Side-Chain Recognition in a Minibinder for NIF3-like Protein 1

The target was NIF3-like protein 1 from Neoptera, possibly a single domain of it.

Target sequence: MSTQISVGVDLKSIINFLKSFAPINLSESWDNTGLLVEPSTVTPVKCVLLTNDLTEDVLKEALEFKTGLIISYHPPIFKPLTKITTSSWKERIIGTCLENKIAIYSPHTSWDSISGGVNDWLAKGFDVETINPITPTNLSDNPNAGIGRFCILKKEITILEAVDIVKKLTSLQFINLALARSASLETKIKKIGICAGSGSSVLQNIQADLFLTGEMSHHSLLEAIHNNTSVILCNHSNSERGFLKEFSKILEGNFNKYDLKVLVSKTDRDPIQTI

Its site comprised the strand and loop from T130 to N144, nearby F150, I152 and K191, and a stretch from S201 to I206. A 94-residue minibinder met this surface with its second and third helices.

Starting binder: MSEADLLNLLQRMFLKPYRKLLNPDEVEYVEVILRQQTKLAMREIRERGADGDDDDGDDGFTPEEVREVIRRVRAAFERQMRIYRRRLERRRRQ

The predicted pose of the binder on its target:
């Protein structure tokens, strides 16, 4: 019936699936998403490597696995390049990918927006009564699309319980907590604002008992705690990376007939360590 | 008119009709939408007048600015509520 050991998957087919899963028009206007690097000679893809950030260490992984497509959540090309030489680490990555017939696709904020994307993953540990986008999109008929998530829990939990939920979800031993001025670890919360990555702009305009994000500016943190909102910070990429495992299963399942190998990078990690 | 007064005014103008139509959790979300749209409109009005002359600590709005904030919030809020009400209808059918 199926020829699972066949010749791999056409790159265009994978790109079409990525665009149907999270349409590019859901990306923020300032973003740079889609197919960012395409080799001049296209070979069938047998291995896809997923990463939050494409570093030189992740590129080494891609080469070892004979990767045909890297899906990098953050775009490795964000500002226009005037040259591609060996003088910077980003230029070396692009040059090496072209030399080795490796394409690069970046979904970035399109995955933040979709239902079942990055922000829904970050909300996943909580037992919610309702969940809605903080910034609903007017660019889609999808009623659940939008940036951030406003969650109302089925029952109150303590801030300590929320911390434990986030540690489990992100597999982190430590996270950062800013308590609201009148709060303690035993304070009960029910309304949670969630925004993966840099949450300041999305979260600053809402009221909740708790914010969960990767990072927030110092001024936004002061504003939140003075407005009776506690904040959990888990660092930028730690608030995003966990979605890659879920997406790997979606992508592998869609191309199951072709035995497409979909790997999540093991060297991709947040550059910040708590010691 | 201060930011706080304008925010309270817009809450009374736009939120009250929904308190009878929606359950308490749904009203909480509508309040989130309204607060967000109000703060965005206020920021945009300040940025239009802040070509380098305005103090970031200015909390007051002129009558003309108040009218413009209300106009912007009404348009944006009505759009967002159409999206939200369609979502609620789909959820209730399931």

All structures and binding changes were computed, not measured. Each variant was compared with its parent, the best design up to that point.

1. The predicted grip of the R43→H variant neither tightened nor loosened. R43, in the binder's second helix, had hydrogen-bonded to target N205, whereas the shorter histidine found no lasting partner. That bond apparently contributed little, and the parent was retained.

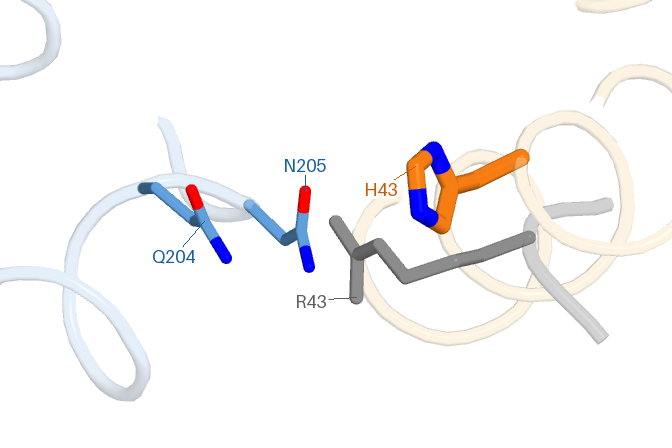
R43→H beside target Q204 and N205, with the old side chain gray, the new one orange and target residues blue. Only one of the repeated predictions is pictured each time, with dashes for its possible hydrogen bonds; the text counts only contacts that most of the models share.

2. With I33→L present, the modelled hold tightened. Isoleucine at this second-helix position had made no stable contact, but leucine rested against target P136. Moving the branch farther from the backbone probably brought nonpolar surface to the proline ring. Binder Q36 and L40 also gained contacts with target N205, while binder R79 left target N138. This variant became the parent.

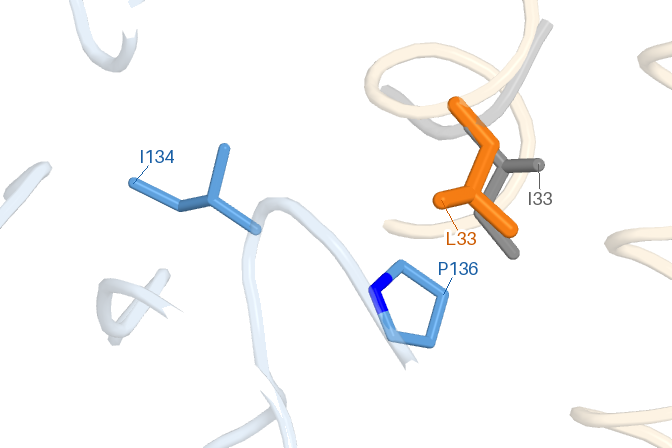
I33→L with target I134 and P136.

3. The binder carrying D25→A matched the parent in predicted binding. D25, in the second helix, had lain against target I152 but near the like charge of target E129; alanine only grazed these residues and T130. Relief of repulsion may have offset lost packing. The mutation was not kept.

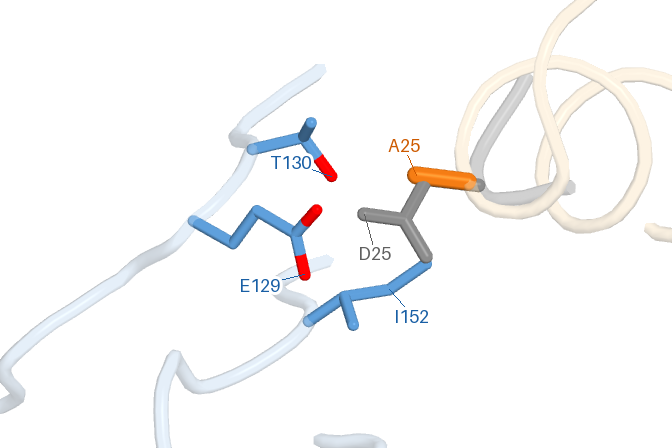
D25→A with target E129, T130 and I152.

4. With K39→Q, the binder ranked below the parent in predicted affinity. Both side chains lay against target N205 from the second helix, and binder R91 even gained a hydrogen bond to the target I131 backbone. The contacts did not explain the decline, though lysine's charge or reach may have mattered. K39 stayed.

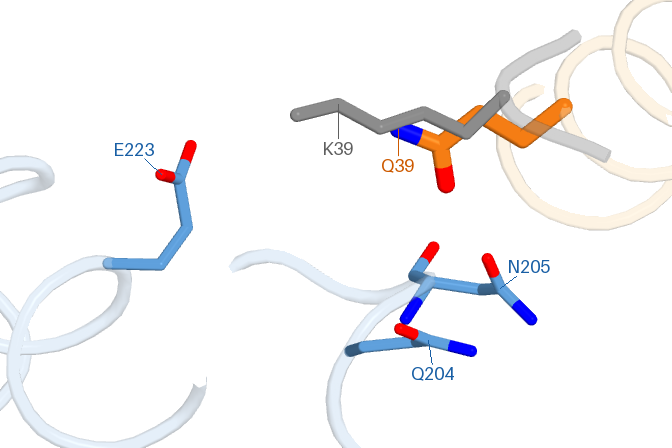
K39→Q with target Q204, N205 and E223.

5. The computed grip of the Q80→H variant loosened. Q80, in the third helix, had leaned on target P136, and with histidine the binder could not be placed reliably. A rigid ring may have suited this loop less than a flexible amide did. The parent stood.

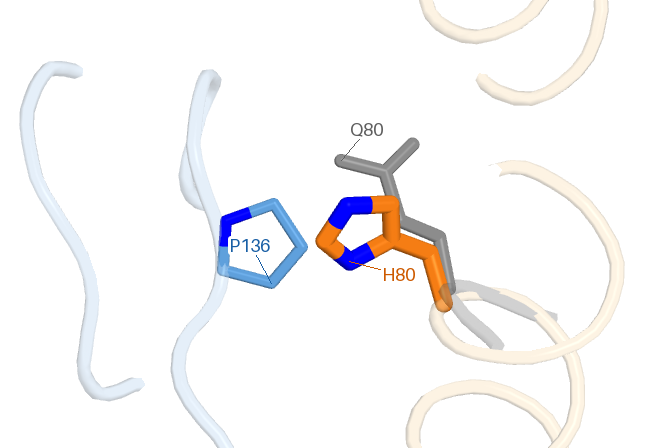
Q80→H near target P136, with the variant laid onto the earlier design's pose.

6. Once L33→Y was introduced, the predicted hold loosened sharply. Leucine's contact with target P136 gave way to an uncertain binding arrangement. Since leucine had also surpassed isoleucine, the position seemed to need a particular aliphatic shape, with little room for a large, polar-tipped ring. L33 was retained.

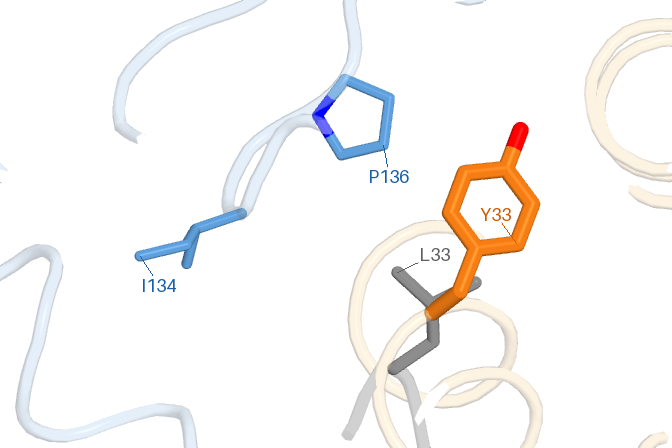
L33→Y with target I134 and P136.

7. The binder carrying R87→K outperformed the parent in modelled binding. From the third helix, arginine had contacted target P133, P143 and N144 and hydrogen-bonded to the P143 backbone. Lysine still touched P143 but hydrogen-bonded to N132, N144 and the I131 backbone, suggesting that its compact ammonium group fitted better among these acceptors. The binder also shifted, bringing its Y29 against target F150 and its V32 against target I134, while its D25 left target E129. This became the parent.

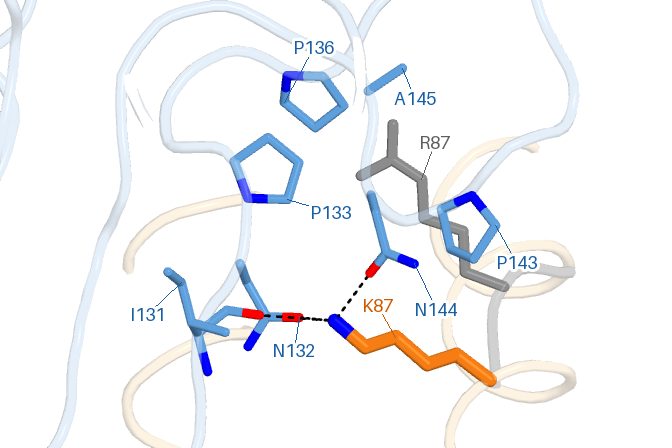
R87→K with target I131, N132, P133, P136, P143, N144 and A145.

8. With Q36→A, the binder was predicted to rank alongside the parent. This second-helix glutamine had touched target I134 and N205 and hydrogen-bonded to T135 and N205; alanine merely brushed I134 and T135. Those bonds may have done little more than repay the cost of displacing water from the amide. Q36 was kept.

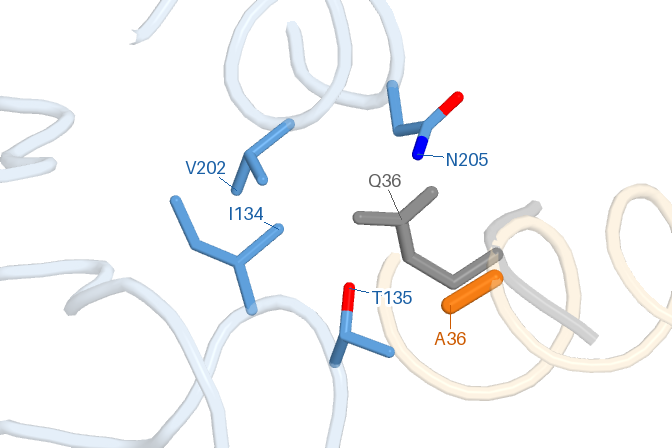
Q36→A with target I134, T135, V202 and N205.

9. The expected grip of the S2→T variant was essentially unchanged. Neither residue, in a loop at the binder's amino terminus, made lasting contact with the target, so the extra methyl group presumably had nothing to engage. The parent remained.

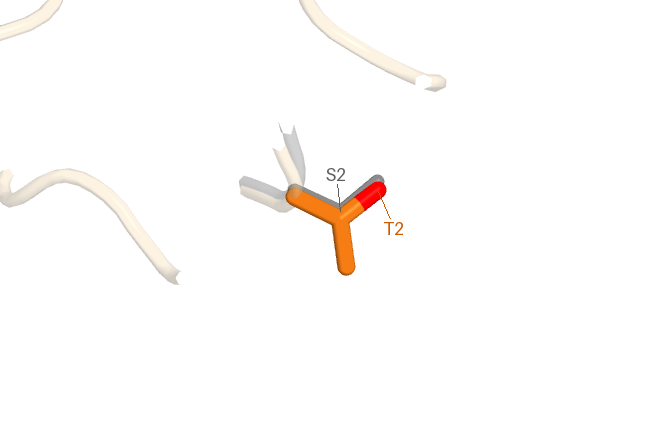
S2→T, with no target residue close enough to be drawn.

10. With E28→W present, the modelled hold weakened greatly. E28, in the second helix, had touched target F150 and formed a salt bridge with target K191. Tryptophan kept only the F150 contact, while binder Y29 and V32 lost theirs, and V32 also left target I134. The bulky indole probably crowded its neighbours off the surface. It was discarded.

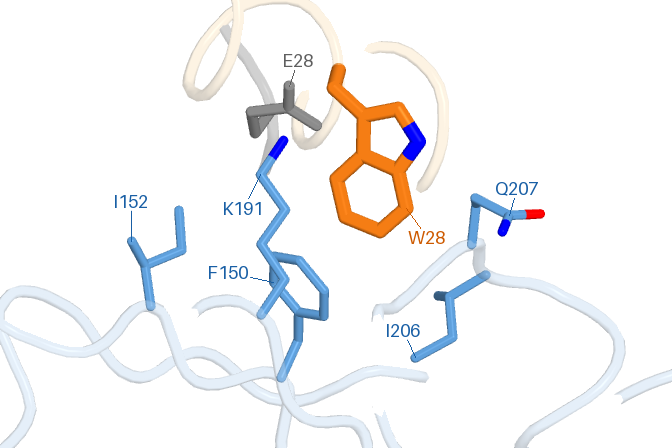
E28→W with target F150, I152, K191, I206 and Q207.

11. The binder carrying R35→Y fell far short of the parent in predicted binding. Both residues lay against target N205 from the second helix, but with tyrosine, binder Q36 lost its hydrogen bonds to target T135 and N205. Because Q36→A had been tolerated, those losses were an unlikely full explanation; the stiff ring or missing charge may have contributed. R35 stayed.

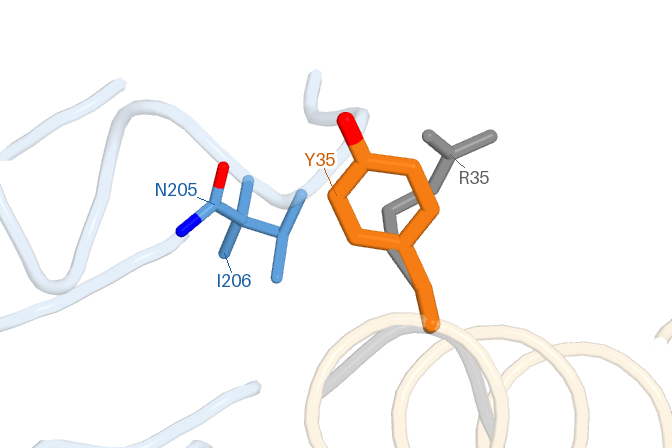
R35→Y with target N205 and I206.

12. With L40→F, the binder ranked level with the parent in computed affinity. This second-helix leucine had only skimmed target T135, and phenylalanine made no persistent contact. Although binder Y29 left target F150 and binder V32 left target I134, the position appeared peripheral. The mutation was not adopted.

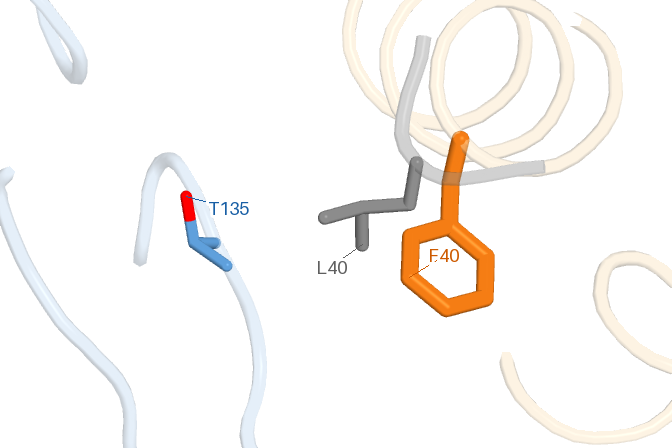
L40→F with target T135.

13. The predicted grip of the E28→A variant tightened. Alanine gave up the salt bridge to target K191 but still met F150. Binder K39 exchanged its contact with target N205 for hydrogen bonds to the S201 and Q204 backbones. Alanine and tryptophan had both removed the salt bridge, with opposite results, so size seemed decisive: a small, helix-favoring residue may have let the helix settle better. This became the parent.

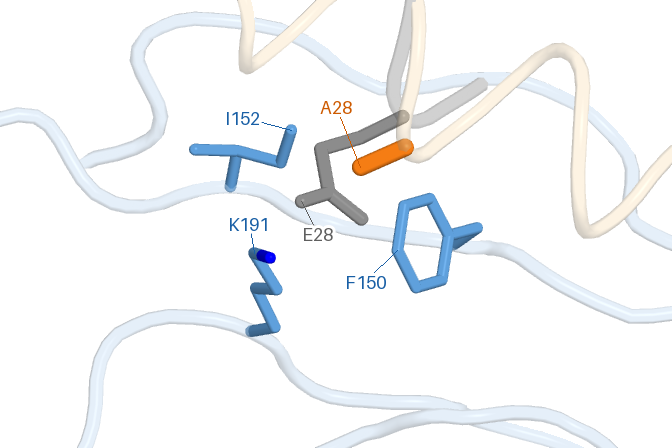
E28→A with target F150, I152 and K191.

14. When D25→A was introduced into this parent, the modelled hold loosened. Both residues touched target I152, but elsewhere binder Q36 left target I134, and binder K39 and Q80 lost hydrogen bonds to the target S201 and T137 backbones, respectively. The mutation had been neutral when D25 lay near target E129; now there was perhaps no repulsion to relieve. D25 was retained.

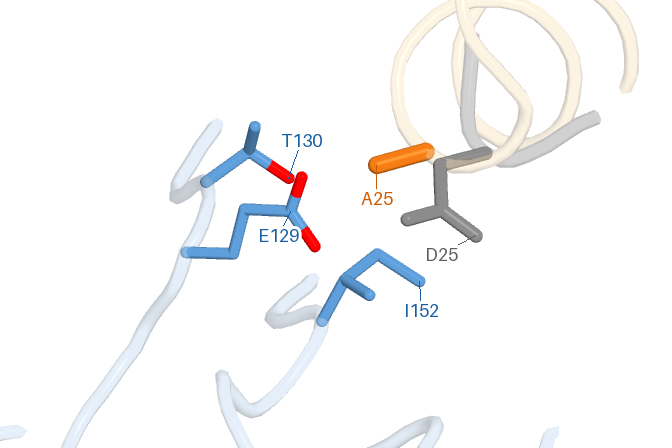
D25→A with target E129, T130 and I152.

15. The binder carrying Y29→L badly underperformed the parent in predicted binding. From the second helix, tyrosine had rested against target N132 and F150 and hydrogen-bonded to the P133 backbone. Leucine yielded no dependable placement. It lacked both the ring and the hydroxyl, and either loss could have been responsible. Y29 stayed.

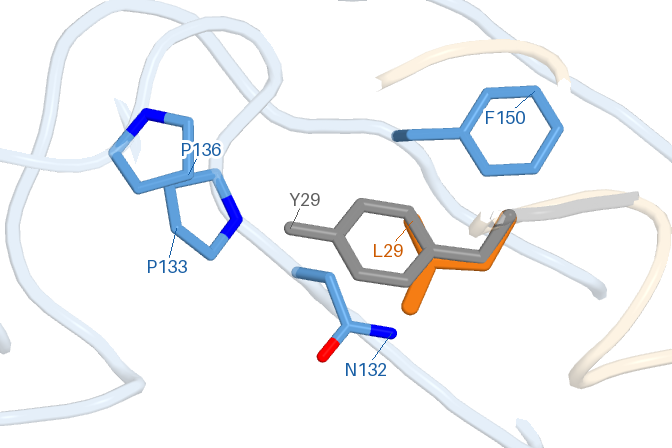
Y29→L near target N132, P133, P136 and F150, with the variant laid onto the earlier design's pose.

16. With Y84→F, the binder ranked far below the parent in predicted affinity, and its position became uncertain. Y84, in the third helix, had made only glancing contact with target N132, too little to explain the decline. The deleted hydroxyl may have supported the binder's own structure or the polar environment near N132. The parent was kept.

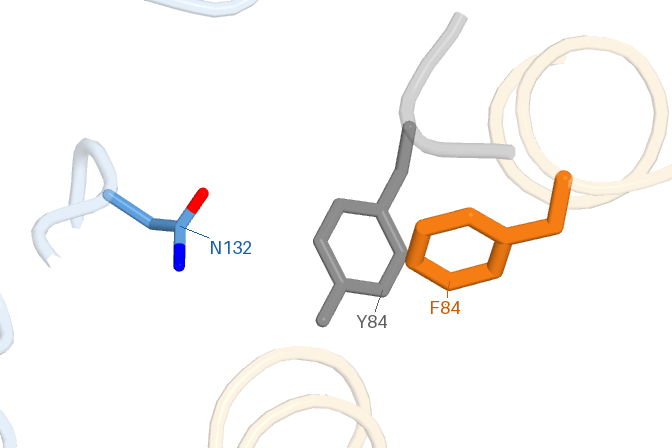
Y84→F near target N132, with the variant laid onto the earlier design's pose.

The best design was variant 13, which combined I33→L, R87→K and E28→A. It was predicted to bind far better than the starting binder, with a confidently modelled interface.

Final binder: MSEADLLNLLQRMFLKPYRKLLNPDEVAYVEVLLRQQTKLAMREIRERGADGDDDDGDDGFTPEEVREVIRRVRAAFERQMRIYRRKLERRRRQ

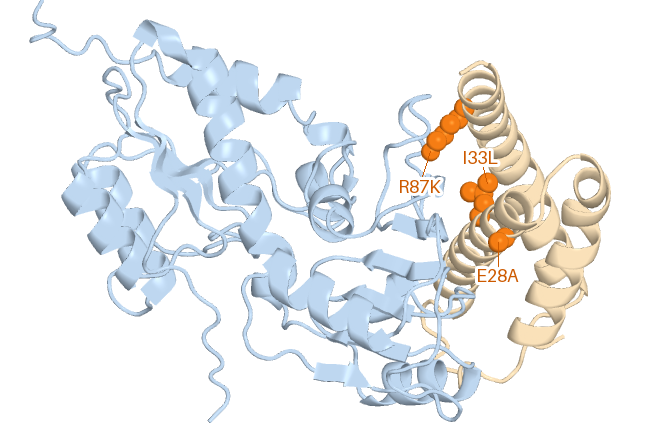
The final complex, with the target pale blue, the binder pale orange and the side chains that differ from the start as orange spheres.

Against this target, the predictions favored close nonpolar fit along the binder's second helix: a small residue at 28 beside target F150, tyrosine at 29 against target N132, P133 and F150, and leucine at 33 on target P136. Binder V32, never varied, lay among target I134, F150 and I206.

Among polar residues, they favored lysine at 87 for the acceptors of target I131, N132 and N144, lysine at 39 near the target S201 and Q204 backbones, and glutamine at 80 along target P136 to N138. They also favored keeping binder R35, the hydroxyl of Y84 and, in the final arrangement, D25. Positions 2, 36, 40 and 43 tolerated the substitutions tried. The changes to avoid were large aromatic rings at 28, 33 and 35, histidine at 80, glutamine at 39, and the tested replacements of Y29 and Y84.